The chemical problem at this site was to cover a long, largely hydrophobic surface while accommodating the charged side chains and backbone groups along its edges. The target was an RNA polymerase sigma subunit from Flavobacteriaceae, and the binder was a helical protein of 64 residues. All structures and shifts in binding were computed, and none was checked by experiment.

Target sequence: MEEIEIIYKKYVDDLYSYGLHLNFNSDLVMDAIHNVFQKLILNKDLNYRNNIKPYLLKSVRNEIIDEYKRRKKLLPIDIDNEQIPFELDINVEDLILEKEAKIHLKNKIEAVLKSLSPRQREIIYLRYTQDYEYKQIAEILQITVPACRNLILKALKHLRSNNAGNFYLFLSHHTK

Starting binder: MKRSRAESLEVGVVLALLAAEFPDVDRREDRRELDAPMARYRRGEISLMEAIRDAIDELERRYG

Predicted structure:
Amino acid sequence: MEEIEIIYKKYVDDLYSYGLHLNFNSDLVMDAIHNVFQKLILNKDLNYRNNIKPYLLKSVRNEIIDEYKRRKKLLPIDIDNEQIPFELDINVEDLILEKEAKIHLKNKIEAVLKSLSPRQREIIYLRYTQDYEYKQIAEILQITVPACRNLILKALKHLRSNNAGNFYLFLSHHTK
Amino acid sequence: MKRSRAESLEVGVVLALLAAEFPDVDRREDRRELDAPMARYRRGEISLMEAIRDAIDELERRYG
Repeated sequence: MEEIEIIYKKYVDDLYSYGLHLNFNSDLVMDAIHNVFQKLILNKDLNYRNNIKPYLLKSVRNEIIDEYKRRKKLLPIDIDNEQIPFELDINVEDLILEKEAKIHLKNKIEAVLKSLSPRQREIIYLRYTQDYEYKQIAEILQITVPACRNLILKALKHLRSNNAGNFYLFLSHHTK
Repeated sequence: MKRSRAESLEVGVVLALLAAEFPDVDRREDRRELDAPMARYRRGEISLMEAIRDAIDELERRYG
């Protein structure tokens, strides 16, 4: 009980932030988090201690996706599971740049994000925003490690084809 | 409790764009050119722009 409360306090903010990228309904995200922790309390099985954060992310992700699937069955429009959103909210105010450079950077990042599929945005978030290893990402997404590597490489190829060179030059110019 | 600066979305997108320009950096799961300066940023030792500058310099040195 006390160990689970420590785990909850340690990770709830990360789980909430990840959940909001999947679903903007904050109450639904918090319900998913509480359901995951309620199951941990009832199970009292902490054998995932060295993998606890990826396990929690996977579990919350599954709860949210299950709610999307349930809502899809209730809607008259057939919504493909691959169309489940993963939105990245951009705030460049914390960067130490001139105002015009901030606006330019924000616009480039938004264009990049718009060009990506929801799956590509999610893999980039896990790999580069959260700094997870391939094995951890594979666990969260419930895919193989080779499949995870291929998704990352495919996302990077997409970025390179569409915007990365111009963005690299912009950053190189403004970091001198 | 203080949040990790690695959780900033802006940082993650910037890192992904740098990795896209230098694809060999992520091929071995070893991202030293990105990870070392970002670790210093996360510890508060340098600013984000200093970390980006250091990452670009190291990527250009190794792969440029």

The binder's first helix lay against target residues including Ile109, Ile124, Tyr128, Leu156 and Phe167. Its fourth helix reached the target's Leu95 and Leu171, while the stretch in between supplied polar contacts around target Arg127.

The first step, Val14→Phe/Met49→Phe, left predicted affinity about the same. In the first helix, Phe14 kept valine's contact with target Phe167 and added Leu95 and Ile109. In the fourth, Phe49 gave up target Leu97 but reached Leu95, His174 and Thr175. The extra packing brought no evident benefit, and the starting design remained the current lead.

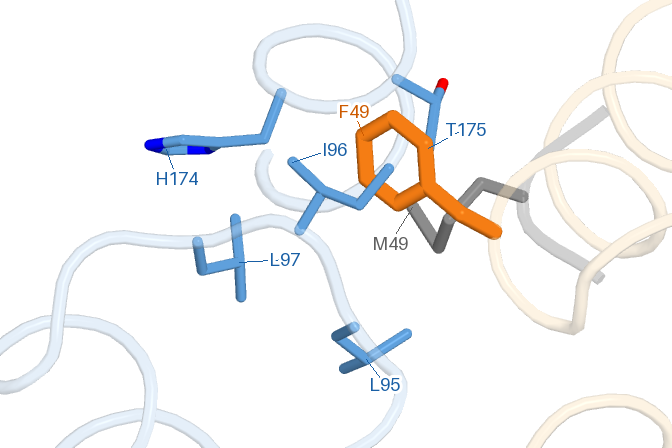
Met49→Phe near target Leu95, Ile96, Leu97, His174 and Thr175, with the old side chain gray, the new one orange and the target residues blue. In every panel, a dashed line is a polar contact in that particular model; only those that persist from model to model count as bonds in the text.

Leu9→Ile/Gly12→Asp was strongly disfavored by the calculation. In the first helix, Leu9 had rested against target Leu88, Asp89 and Ile90, and Gly12 had grazed Ile124, Tyr128 and Thr129. The variant could not be placed reliably. A carboxylate may have been hard to fit where glycine had been, but neither mutation was tested alone.

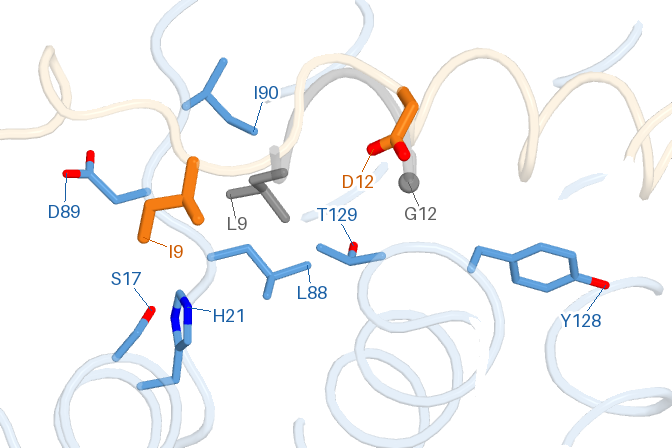
Leu9→Ile/Gly12→Asp laid onto the earlier pose, near target Leu88, Ile90, Tyr128 and Thr129.

With Leu15→Phe/Glu21→Ile, the binder was about as likely to bind as before, by the model. Phe15 only brushed target Tyr128, against which leucine had packed. At the end of the first helix, Ile21 lost glutamate's salt bridge to target Arg160 and lay against Ala164 and Tyr168. New contacts elsewhere, including a salt bridge from binder Glu29 to target Arg149, may have compensated.

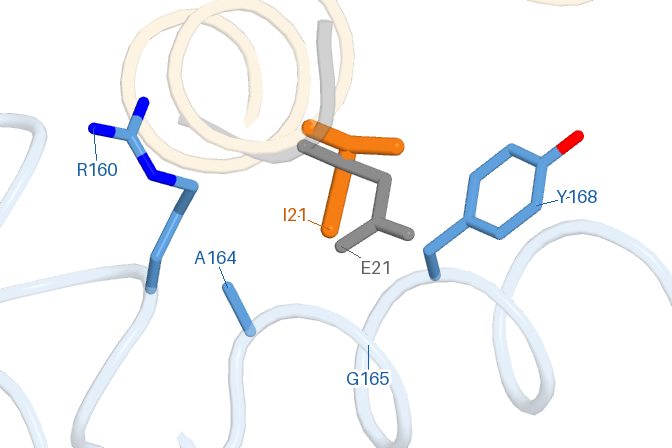
Glu21→Ile beside target Arg160, Ala164, Gly165 and Tyr168.

Glu10→Lys made little difference to predicted affinity. This first-helix glutamate had sat near the like charge of target Asp94, and lysine formed a salt bridge there instead. Ion pairs must compete with water, which may be why the exchange earned nothing.

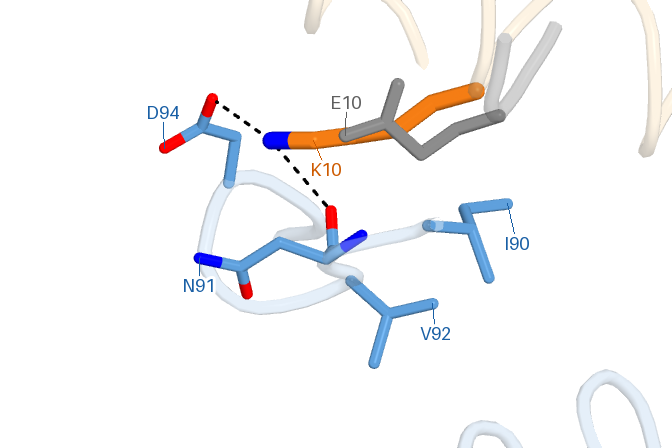
Glu10→Lys beside target Ile90, Asn91, Val92 and Asp94.

The calculation was indifferent to Leu17→Ile. The β-branched isomer kept target Ala164 and Phe167 but no longer reached Val112 or Leu159, while its first-helix neighbor Leu18 picked up target Tyr168. The starting design was still the current lead.

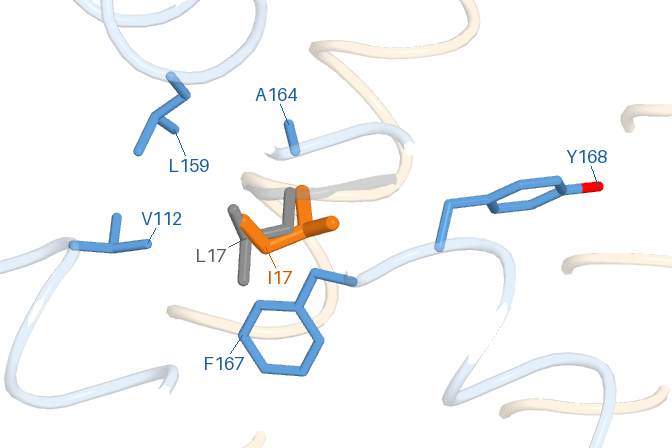
Leu17→Ile among target Val112, Leu159, Ala164 and Phe167.

Glu21→Met/Glu29→Asp raised predicted affinity and became the current lead. Met21 traded the salt bridge with target Arg160 for packing along Ala164, Gly165 and Tyr168. In a binder loop, Glu29 had made no lasting contact, whereas the shorter Asp29 paired with target Arg127 and hydrogen-bonded to the backbone of Tyr134, despite the nearby Glu133. Either mutation, or both, could have supplied the gain.

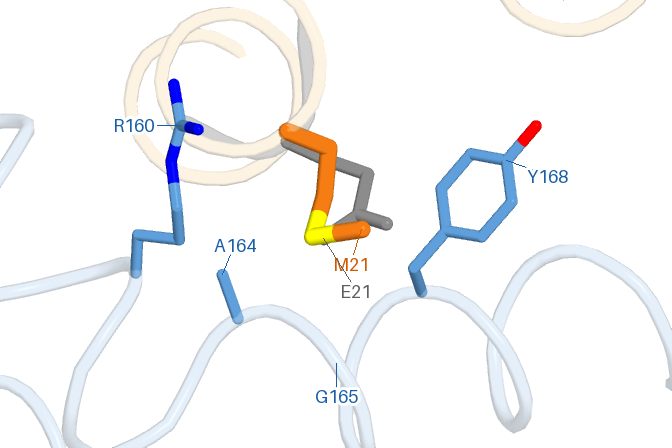
Glu21→Met beside target Arg160, Ala164, Gly165 and Tyr168.

Asp29→Val/Arg31→Tyr made binding less likely, by the model. These loop residues had formed salt bridges with target Arg127 and Asp131, respectively. Val29 merely skimmed target Tyr134 and Arg149, and Tyr31 found no stable partner. Binder Asp26 also lost its bridge to Arg127, so the cost probably came from dismantling this charged network.

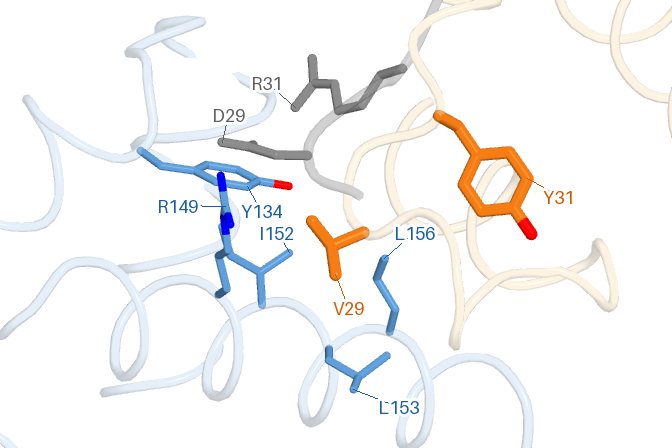
Asp29→Val/Arg31→Tyr near target Tyr134, Arg149 and Leu156, with the old binder laid onto the new pose.

The next step, Leu18→Phe/Ile56→Phe, was neither favored nor disfavored. Phe18, in the first helix, lost leucine's packing against target Tyr168. Phe56, in the fourth, kept target Tyr168 and Leu171 and added Ser172 and Thr175. The binder shifted, apparently accommodating the rings without profiting from them, and the pair was not kept.

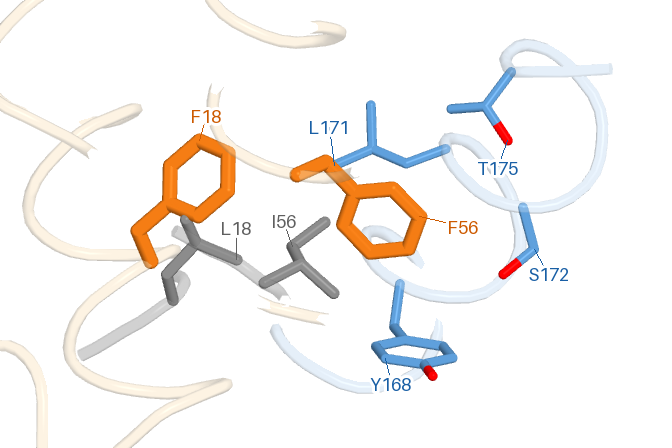
Leu18→Phe/Ile56→Phe near target Tyr168, Leu171, Ser172 and Thr175.

Predicted affinity was lower for Leu15→Phe/Asp29→Ile. Phe15 again made only glancing contact with target Tyr128, and Ile29 lost aspartate's links to target Arg127 and Tyr134. Since Phe15 had been tolerated in another pairing, the missing carboxylate was the likelier cause, though this step did not isolate it.

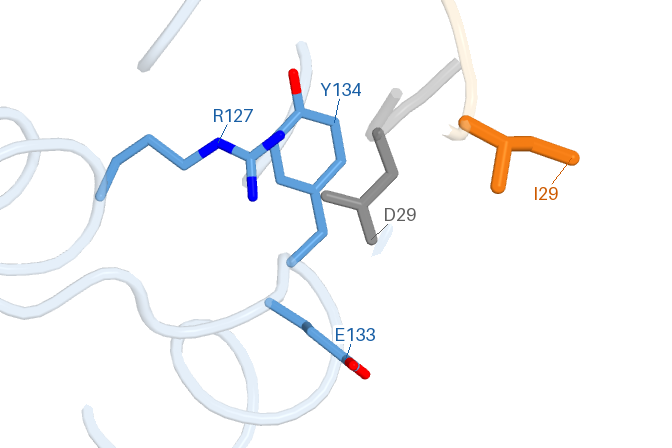
Asp29→Ile beside target Arg127, Glu133 and Tyr134.

Leu9→Phe/Asp29→Tyr was disfavored by the calculation. Phe9 kept target Leu88, Tyr125 and Thr129 and exchanged Asp89 for Leu113, while Tyr29 made no persistent contact. Like valine and isoleucine, tyrosine offered no charge to target Arg127, a plausible common cause, although each had arrived with a second mutation.

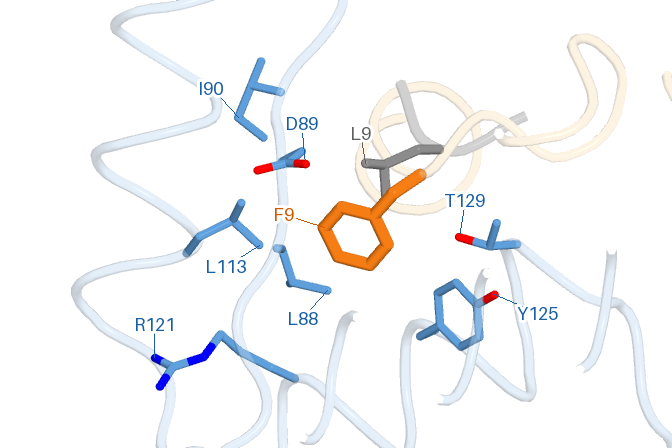
Leu9→Phe among target Leu88, Asp89, Leu113, Tyr125 and Thr129.

Arg5→Asn/Ala20→Met left the binder far less likely to bind, by the model. Arg5, in the opening loop, had only brushed target Asp14 and Ser17. Ala20, in the first helix, had nestled against target Leu156, Leu159 and Arg160. No dependable complex emerged, and crowding by methionine seemed the more plausible explanation.

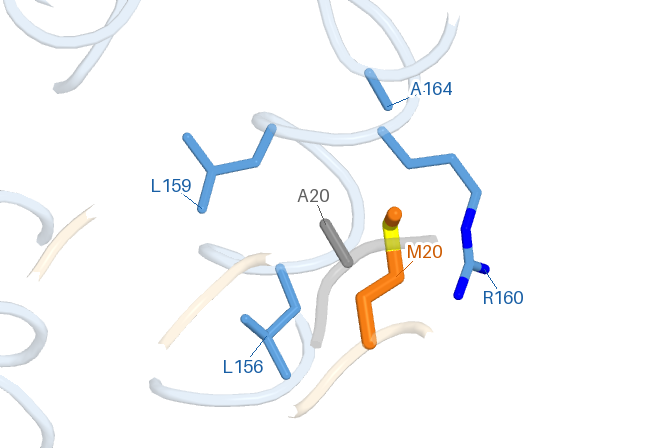
Ala20→Met against target Leu156, Leu159, Arg160 and Ala164.

The calculation favored Asp26→Ser/Ile56→His, which became the current lead. In the second helix, Ser26 gave up aspartate's salt bridge to target Arg127 and its side-chain hydrogen bonds to Tyr128 and Tyr134, but kept a backbone bond to Tyr134 and touched Leu153. His56 retained target Tyr168 and lost Leu171. These local changes did not explain the gain. The binder also shifted, however, and new backbone hydrogen bonds from its Glu7 and Arg28 to target Thr129 and Tyr134 may have helped.

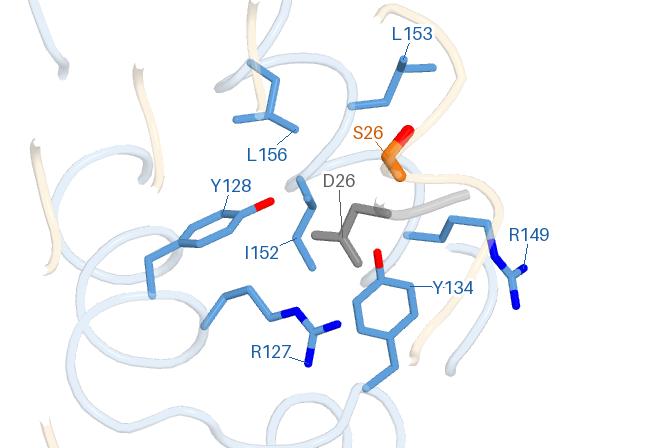
Asp26→Ser near target Arg127, Tyr128, Tyr134 and Leu153.

Leu9→Val gave higher predicted affinity and was carried forward. Leucine had contacted target His21, Leu88, Asp89 and Tyr125, whereas valine settled against Leu88 and Ile90. Binder Arg5 gained a salt bridge to target Asp131, and binder Met21 a backbone hydrogen bond to target Arg160. The smaller side chain may have let the whole helix seat better.

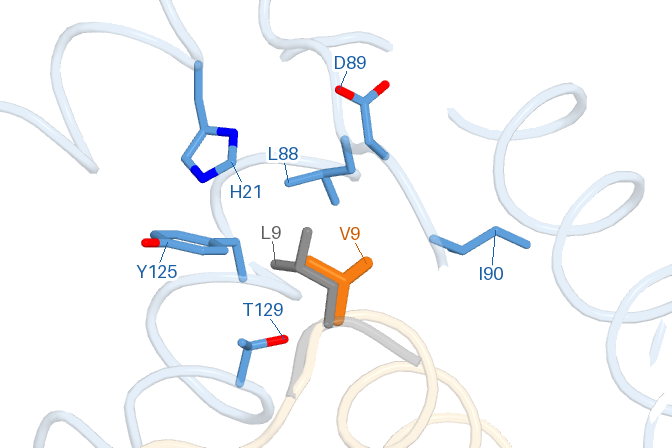
Leu9→Val among target His21, Leu88, Ile90 and Tyr125.

Predicted affinity fell sharply with Ala16→Trp. The alanine methyl, midway along the first helix, had fitted against target Ile124 and Tyr128. With tryptophan there was no trustworthy placement of the binder, most likely because the indole had no room.

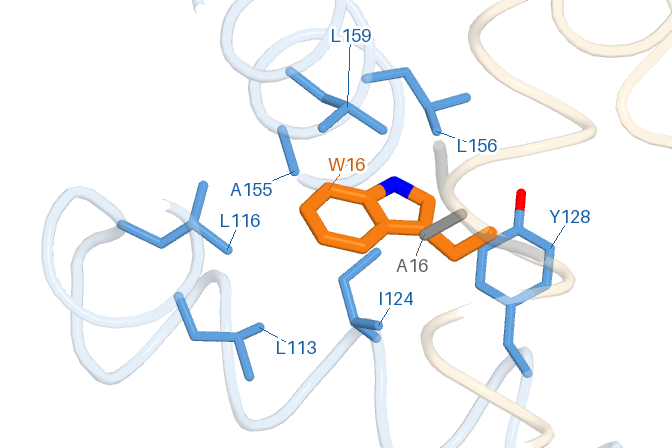
Ala16→Trp among target Leu113, Ile124, Tyr128 and Leu156.

Val9→Leu/Glu10→Val made binding much less likely, by the model. Leu9 left target Ile90 for Tyr125 and Thr129. Val10 packed against target Ile90, Leu95 and Leu105 but lost glutamate's hydrogen bond to the Asn91 backbone, and binder Arg5 lost its salt bridge. Undoing the favored Val9 presumably explained part of the drop, and removing the polar side chain may have deepened it.

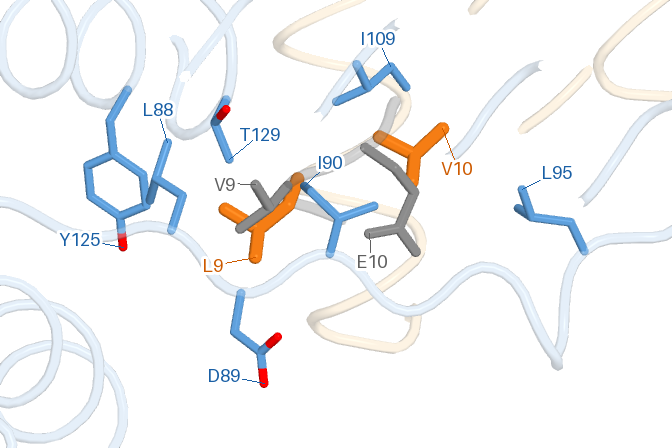
Val9→Leu/Glu10→Val near target Leu88, Ile90, Leu95 and Tyr125.

Met49→Phe, this time alone, left predicted affinity essentially unchanged. The ring kept target Leu97 and Leu171 and exchanged Phe170 and His174 for Thr175. This patch seemed to accept either hydrophobic side chain, and methionine stayed.

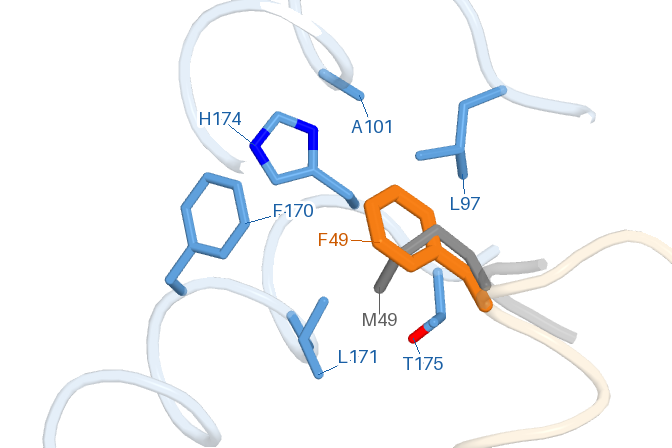
Met49→Phe among target Leu97, Phe170, Leu171, His174 and Thr175.

The best design overall carried Leu9→Val/Glu21→Met/Asp26→Ser/Glu29→Asp/Ile56→His. Its predicted affinity was far higher than that of the start, and its interface was modelled with confidence.

Best binder: MKRSRAESVEVGVVLALLAAMFPDVSRRDDRRELDAPMARYRRGEISLMEAIRDAHDELERRYG

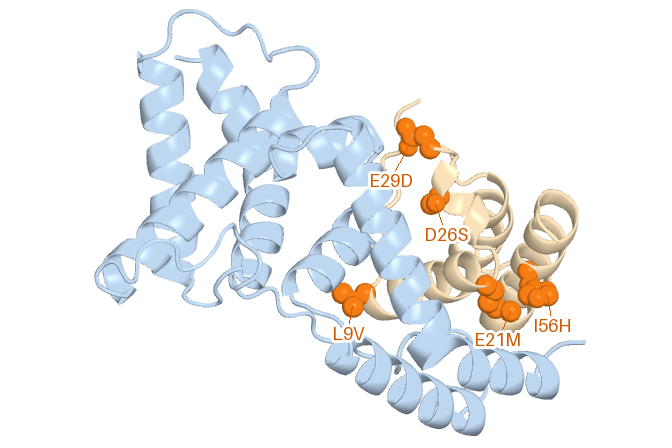
The whole final complex, with the target pale blue, the binder pale orange and the side chains that differ from the start as orange spheres.

Against this target, the predictions favored a closely fitting hydrophobic first helix. On the binder, that meant valine over leucine at position 9, alanine at 16 and probably at 20, and aliphatic residues at 13, 15 and 17, with Met21 covering target Phe167 and Tyr168. At the polar edge, the favored designs paired binder Asp29 with target Arg127 and binder Arg31 with target Asp131, and kept a polar residue at position 10 near the target's Asn91 backbone. Binder Ser26 and His56 were favored as a pair, and position 49 accepted methionine or phenylalanine. The calculations argued against bulk at position 16 and, less directly, against bulk at 20, aspartate at 12 and hydrophobic replacements at 10 or 29. Enlarging hydrophobic residues elsewhere to phenylalanine brought no predicted gain.